A nanobody against a Kitasatospora SCP2 domain protein

An arginine in a short loop marks one side of this site, offering a charged tip and a long aliphatic stem beside a mostly helical surface. The target is an SCP2 sterol-binding domain-containing protein from Kitasatospora, and the binder is a nanobody, numbered sequentially along its chain. All structures and binding effects here are computed, not measured.

Target sequence: MTASTSADVRGTTLIEETFAALVDDSELIATLKERQLSIRFVQRDPAAVVQLSADGVGYGDSGEAPTLRFELTADTLHQLLTGRLSLPRAAAARLLTVKGPVARLRQLADVLPKVGATYAEVATRRSA

Starting nanobody: EVQLVESGGGLVQAGGSLRLSCVASGITFDFHFMAWYRQPPGNERDWVATITAVRILYADSVKGRFTVSRDNAKNTLYLQMNSLEPEDTATYYCWDIPDEIWGQGTLVTVSS

This is the structural model for those sequences.
Amino acid sequence: MTASTSADVRGTTLIEETFAALVDDSELIATLKERQLSIRFVQRDPAAVVQLSADGVGYGDSGEAPTLRFELTADTLHQLLTGRLSLPRAAAARLLTVKGPVARLRQLADVLPKVGATYAEVATRRSA
Amino acid sequence: EVQLVESGGGLVQAGGSLRLSCVASGITFDFHFMAWYRQPPGNERDWVATITAVRILYADSVKGRFTVSRDNAKNTLYLQMNSLEPEDTATYYCWDIPDEIWGQGTLVTVSS
Repeated sequence: MTASTSADVRGTTLIEETFAALVDDSELIATLKERQLSIRFVQRDPAAVVQLSADGVGYGDSGEAPTLRFELTADTLHQLLTGRLSLPRAAAARLLTVKGPVARLRQLADVLPKVGATYAEVATRRSA
Repeated sequence: EVQLVESGGGLVQAGGSLRLSCVASGITFDFHFMAWYRQPPGNERDWVATITAVRILYADSVKGRFTVSRDNAKNTLYLQMNSLEPEDTATYYCWDIPDEIWGQGTLVTVSS
């Protein structure tokens, strides 16, 4: 992951391109609005900070705190979004840090697969 | 270590059908995001289809003719190819998205 995405220095990381594409997923945005749910991924190696909320896509780890904030490596996020790794397993293996109300994690069960589908679309286009 | 082995390729007449298999070995996947690609002779590799948790996506050139499915108990991804055309002639590859691993490919030749 890190090596394959670092070839485009100062270019858009796979996760950033994914979140740019999620702007057009109006059903997902409406779901986040209904649930008053915002999610931030603070990725390292390479660094990227992306957020999804009722207001669409955001970048950076400043301003108002999201409902759920995850700190993880690009490899962990890749495995999480492509179905190799689940959130419970990632937490148990200490592959990520979660900040926010733990009860809200259940609301990600149908959100993360949708983010993952767009992530896989971008990844498969890049691999051609 | 994960390995992917494609099979089911061969010679088929235009209008015919063929089903390709991609067997994953070496680990047990909790979930399978995978893709099919093809490389026509003398050309670059083209995307064919992607299967995710929530949807399956197809290239416009194969939509309606090709169907992706999988059997998680067997760690196997399938590509059902119907109404084959000579333009479908290519080496077909599966790609394991989480581990970024390619198979060795299986050749499909569609004769007119």

In the starting model, CDR3 lies against the target's His78, Thr82 and loop arginine, Arg84. CDR2 follows the helix from Pro113 to Glu121, and framework Tyr37 meets target Thr124. Every mutation is in the nanobody, and each variant is built on and compared with the current lead, initially this design.

Ile27Met, Val54Ala, Arg55Pro and Pro98Arg together are predicted to diminish binding sharply. No reliable pose emerges. Proline cannot reproduce Arg55's salt bridge to target Glu121, and Arg98 would bring positive charge close to target Arg84, but the causes cannot be separated.

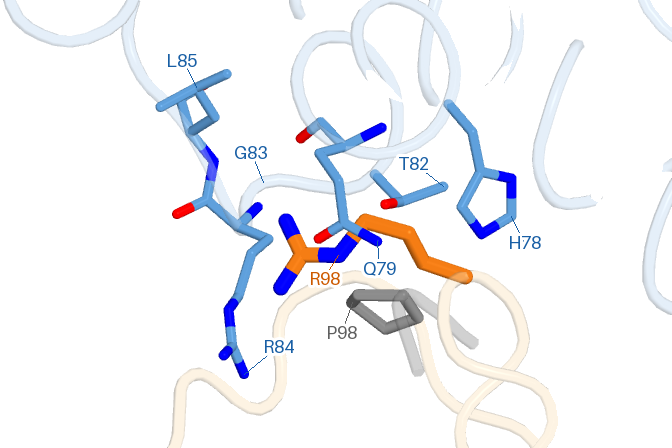
Pro98Arg laid onto the earlier pose near target Thr82 and Arg84, with the old side chain gray, the new one orange and target residues blue. These views use one predicted model apiece and draw its polar contacts as dashes; the text follows the consensus of the predictions, so the two can differ.

Asp30Ile with Phe33Trp and Trp95Tyr is also predicted to diminish binding greatly, leaving the docking uncertain. Asp30 has no steady contact, but Phe33 in CDR1 sits among target Leu81, Thr82, Gly83, Gly116 and Ala120, where tryptophan may be too large. Tyrosine may also cover target Thr124 and Ser127 less well than Trp95.

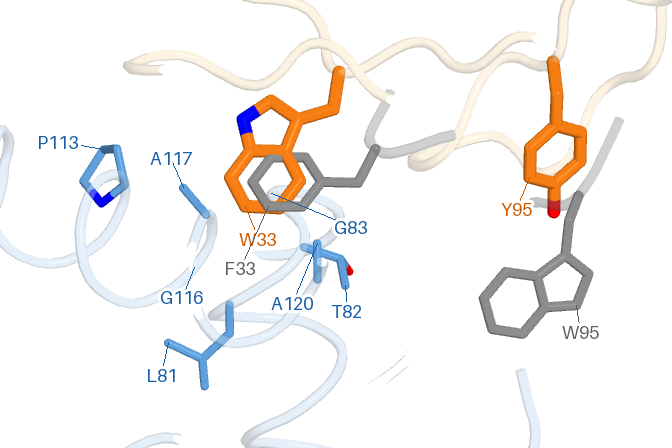
Phe33Trp and Trp95Tyr, with target Leu81, Thr82, Gly116 and Ala120.

Arg55Ala alone brings a steep predicted loss of binding, with no dependable pose. This CDR2 arginine rests on target Ala117, hydrogen-bonds to Thr118 and pairs with Glu121. A methyl group offers neither the reach nor the polar tip, which probably explains the loss.

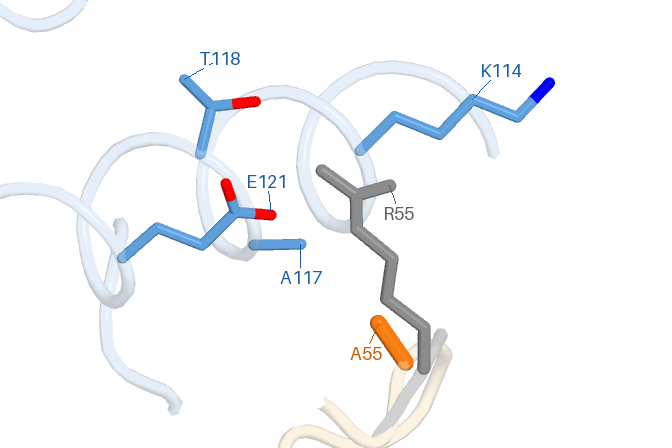
Arg55Ala laid onto the earlier pose, with target Ala117, Thr118 and Glu121.

Combining Arg55Ile, Leu57Ser and Glu100Leu is predicted to diminish binding severely, and the complex is again unsettled. Leu57 gives up bulk against target Glu121, and Glu100 only grazes His78. Losing the arginine could suffice, since isoleucine cannot pair with a carboxylate.

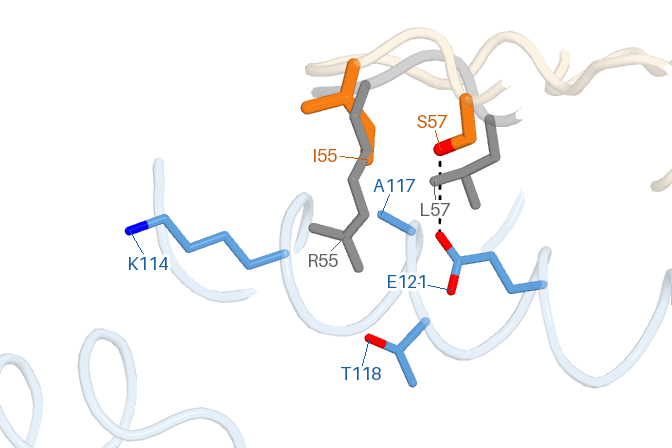
Arg55Ile and Leu57Ser, with target Ala117, Thr118 and Glu121.

By itself, Glu100Leu is predicted to boost binding greatly, and it becomes the current lead. Local contacts do not explain this, as both side chains merely brush target His78. Elsewhere, nanobody Trp47 settles on target Thr124, while Tyr37 loses its hydrogen bond there and its contact with Ala128. Removing a negative charge from this acidic CDR3 may help.

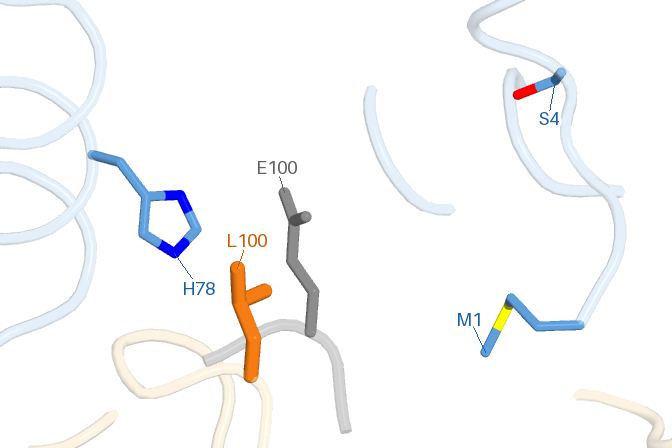
Glu100Leu, with target Met1, Ser4 and His78.

With Ile27Glu, Arg55Gln and Pro98Asn, predicted binding falls far below the lead, and no trustworthy pose remains. Ile27 only skims target Arg84, whereas Pro98 lies against both it and Thr82. Neutral glutamine cannot keep the salt bridge to target Glu121, a plausible contributor.

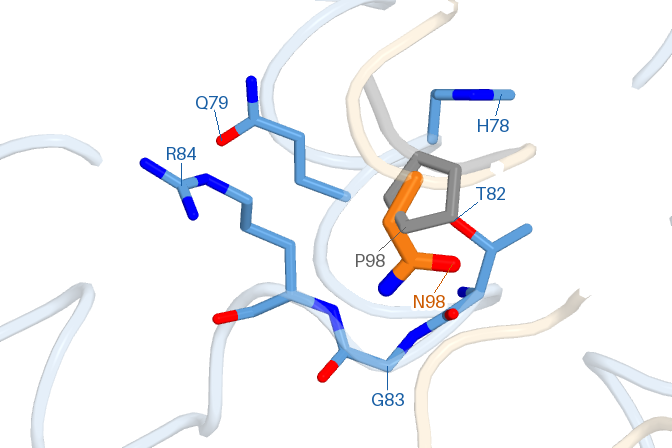
Pro98Asn laid onto the earlier pose, with target His78, Thr82 and Arg84.

Phe31Tyr, Phe33Leu, Val54Thr and Pro98Lys are jointly predicted to diminish binding heavily. The model cannot place this variant with confidence. Phe31's contact is marginal, but leucine reshapes Phe33's packing, threonine adds polarity where Val54 meets target Pro113 and Lys114, and Lys98 may be repelled by target Arg84.

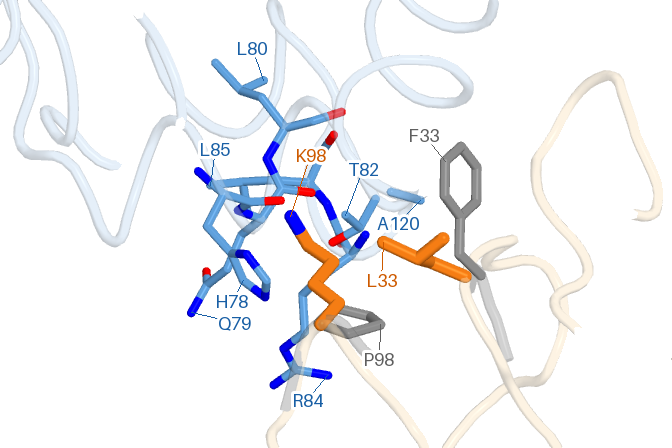
Phe33Leu and Pro98Lys laid onto the earlier pose, with target Thr82, Arg84 and Ala120.

Phe33Ile, Arg55Val and Leu100Phe give another large predicted drop and no convincing complex. Valine removes the polar links to target Thr118 and Glu121, so we learn little about isoleucine beside target Thr82 or phenylalanine near His78.

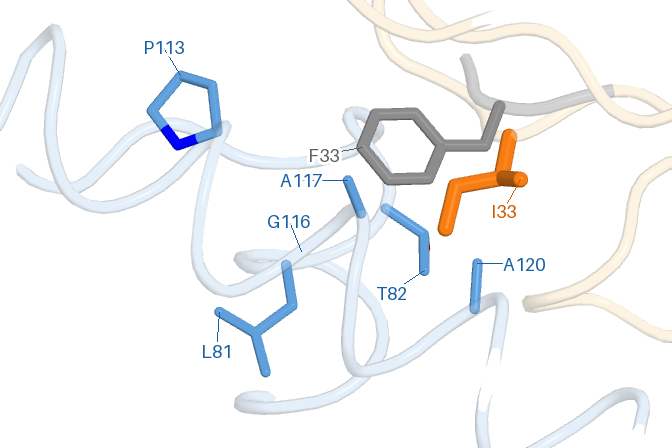
Phe33Ile laid onto the earlier pose, with target Leu81, Thr82 and Ala120.

His32Leu, Leu57Ser and Leu100Lys are predicted to boost binding, and all three enter the current lead. Lys100 lies against target His78, which leucine only brushed, perhaps thanks to its longer reach. Leu32 drops the histidine's contact with target Arg84, and Ser57 eases away from Glu121. Nanobody Ala35 and Tyr37 close onto target Thr124, restoring Tyr37's hydrogen bond, although Phe33 and Ile97 lose some hold around target Thr82. No single mutation can be credited.

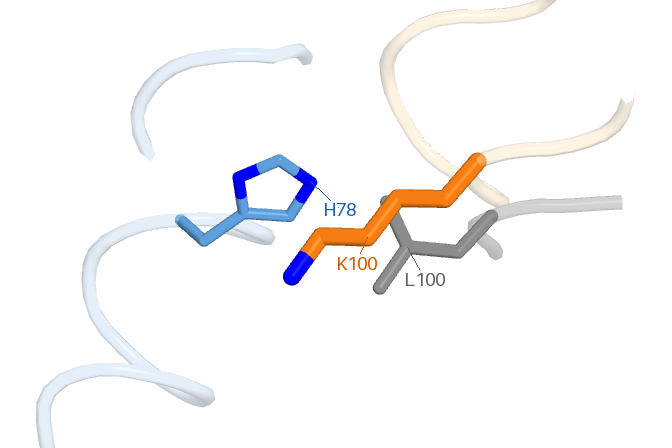
Leu100Lys beside target His78.

Phe33Ala leaves predicted binding essentially unchanged and is not kept. The ring's contacts with target Gly116 and Ala120 disappear, but alanine still touches Thr82 and makes a backbone-to-backbone hydrogen bond with it. Neighbouring Leu32 picks up target Gly83 and Arg84, while Ala35 loses Thr124 and Thr50 loses Glu121. The ring appears dispensable, perhaps because these changes balance.

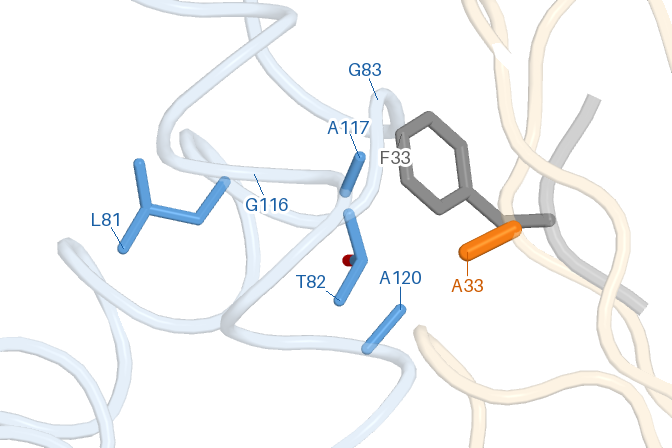
Phe33Ala, with target Thr82, Gly83, Gly116 and Ala120.

Val54Trp, Ile97Asn, Pro98Lys and Lys100Gln are predicted to diminish binding drastically, with no credible pose. Tryptophan could crowd target Pro113 and Lys114. The other mutations remake the CDR3 stretch that binds target His78, largely through its backbone, and again put lysine near Arg84.

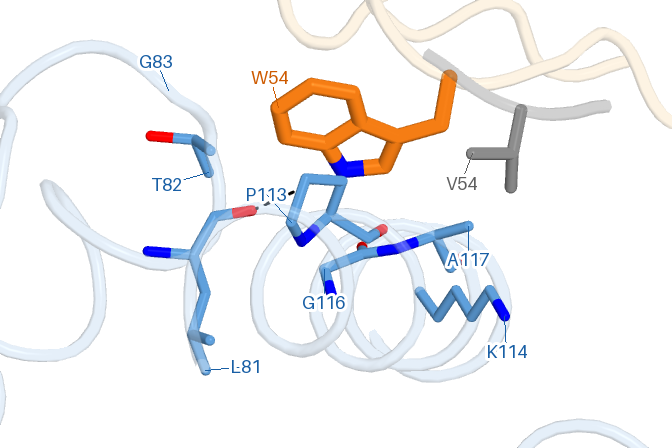
Val54Trp, with target Pro113, Lys114 and Ala117.

For Phe33Arg, Asp96Glu and Pro98Leu, the prediction is a major loss of binding and an unresolved interface. Arginine brings charge to the uncharged patch of target Thr82, Gly116 and Ala120. Lengthening Asp96 may disturb its salt bridge to target Arg84, and leucine removes proline's constraint on the loop.

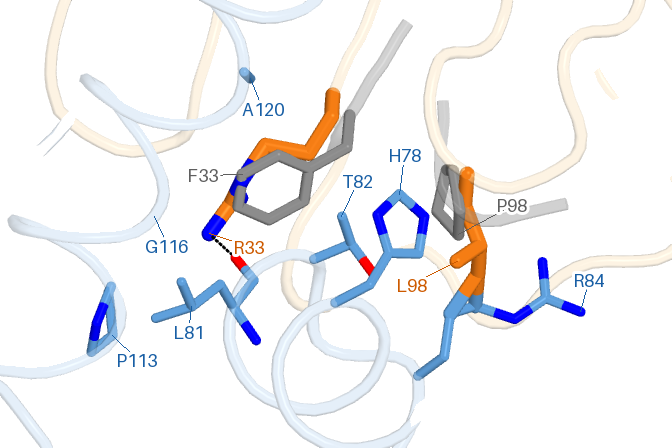
Phe33Arg and Pro98Leu, with target His78, Thr82, Arg84 and Ala120.

Phe33Leu, Ala35Tyr and Trp95Ser are likewise predicted to diminish binding strongly, and the pose is lost. Ala35 and Trp95 both lie on target Thr124, so tyrosine may crowd the helix while serine leaves a gap. Leucine's share is unknown, though alanine is tolerated at that position.

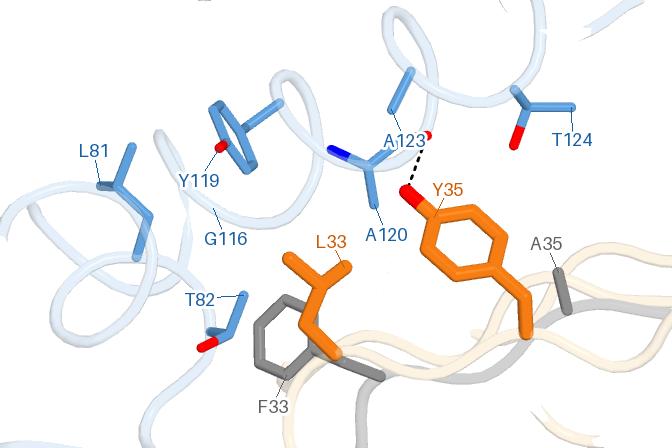
Phe33Leu and Ala35Tyr, with target Thr82, Ala120 and Thr124.

Arg55His is predicted to diminish binding, though not drastically. Histidine hydrogen-bonds to target Glu121 but loses the salt bridge and the contacts with Ala117 and Thr118. Being shorter and mostly neutral, it seems to do only part of arginine's job.

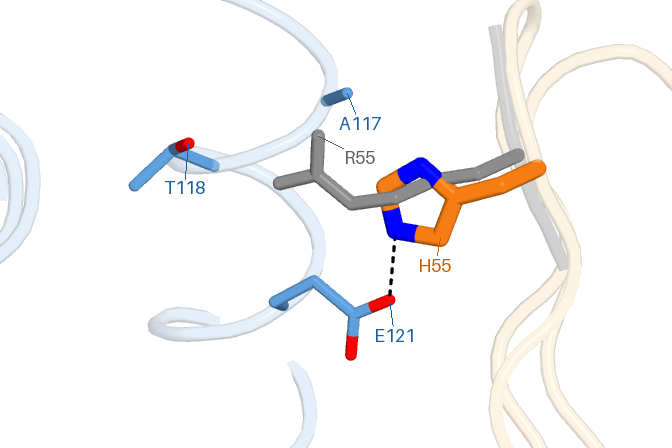
Arg55His, with target Ala117, Thr118 and Glu121.

Val54Leu, Ser57Leu and Asp96Asn also lower predicted binding. Leu54 trades target Pro113 for Ala117, which Arg55 stops touching, and Leu57 returns to Glu121. Asn96 cannot keep the salt bridge to target Arg84. Either that loss or the CDR2 rearrangement could be responsible.

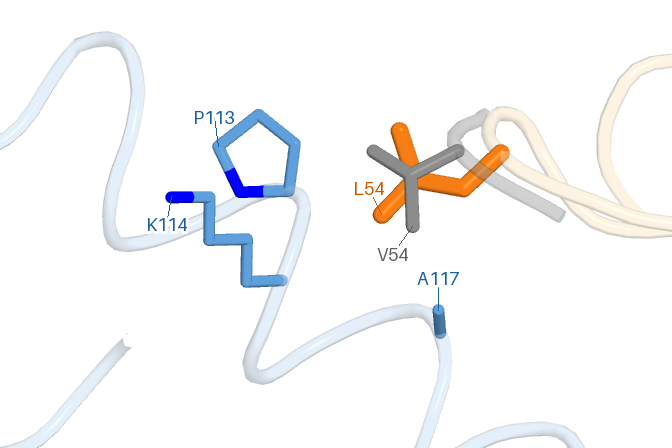
Val54Leu, with target Pro113, Lys114 and Ala117.

Phe29Ile, Phe33Ala, Ile97Val and Pro98Ser are predicted to boost binding and are carried forward together. Ser98 keeps the backbone hydrogen bond to target His78 and adds a hydrogen bond to Thr82. Val97 shifts its packing from target Thr124 to Thr82, whose backbone bonds to that of Ala33, while position 29 still has no steady contact. Nanobody Ile27, Leu32 and Asp99 gather against target Arg84, although Asp96 loses its salt bridge and Trp95 leaves Thr124. Smaller side chains may let the loops nestle closer, but the credit belongs to the set.

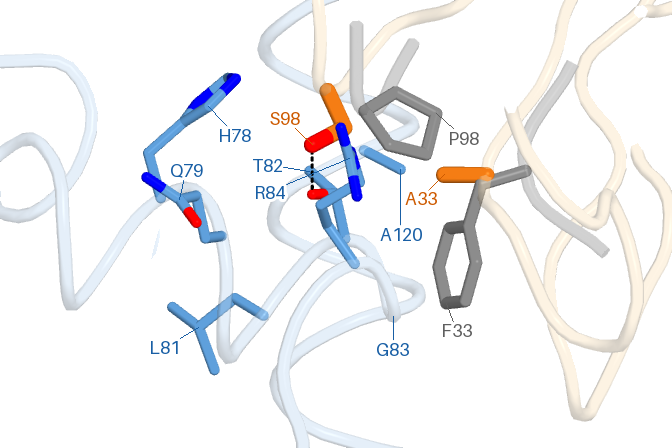
Pro98Ser and Phe33Ala, with target His78, Thr82 and Arg84.

This is the best design of the run, with a confidently modelled interface and far stronger predicted binding than the start. It carries Phe29Ile, His32Leu, Phe33Ala, Leu57Ser, Ile97Val, Pro98Ser and Glu100Lys.

Final nanobody: EVQLVESGGGLVQAGGSLRLSCVASGITIDFLAMAWYRQPPGNERDWVATITAVRISYADSVKGRFTVSRDNAKNTLYLQMNSLEPEDTATYYCWDVSDKIWGQGTLVTVSS

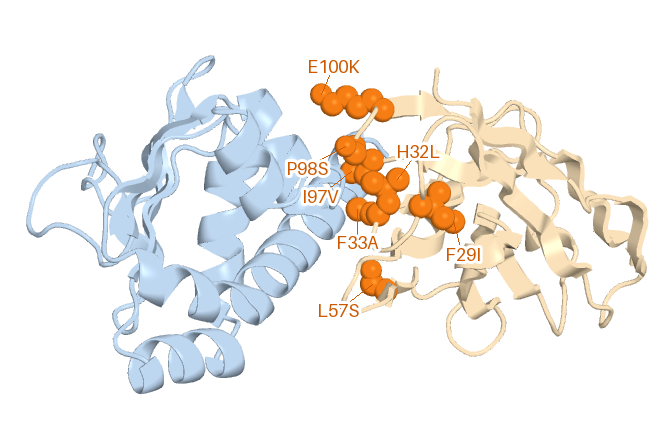
The whole final complex, with the target pale blue, the nanobody pale orange and the side chains that differ from the start as orange spheres.

The predictions favor keeping the long, positive Arg55 against target Ala117, Thr118 and Glu121, since every variant that replaces it fares worse. Around target His78 and Thr82, they favor backbone hydrogen bonds from compact residues, here Ala33, Val97 and Ser98. Target Arg84 is met by an acid, Asp99, and by the aliphatic Ile27 and Leu32, while Ala35, Tyr37, Trp47 and Thr50 hold target Thr124. At nanobody position 100, the predictions prefer leucine to glutamate, and the best design has lysine. Positive charge at 33 or 98 and greater bulk at 33, 35 or 54 look worth avoiding, though these appear only in combinations and the evidence is weaker.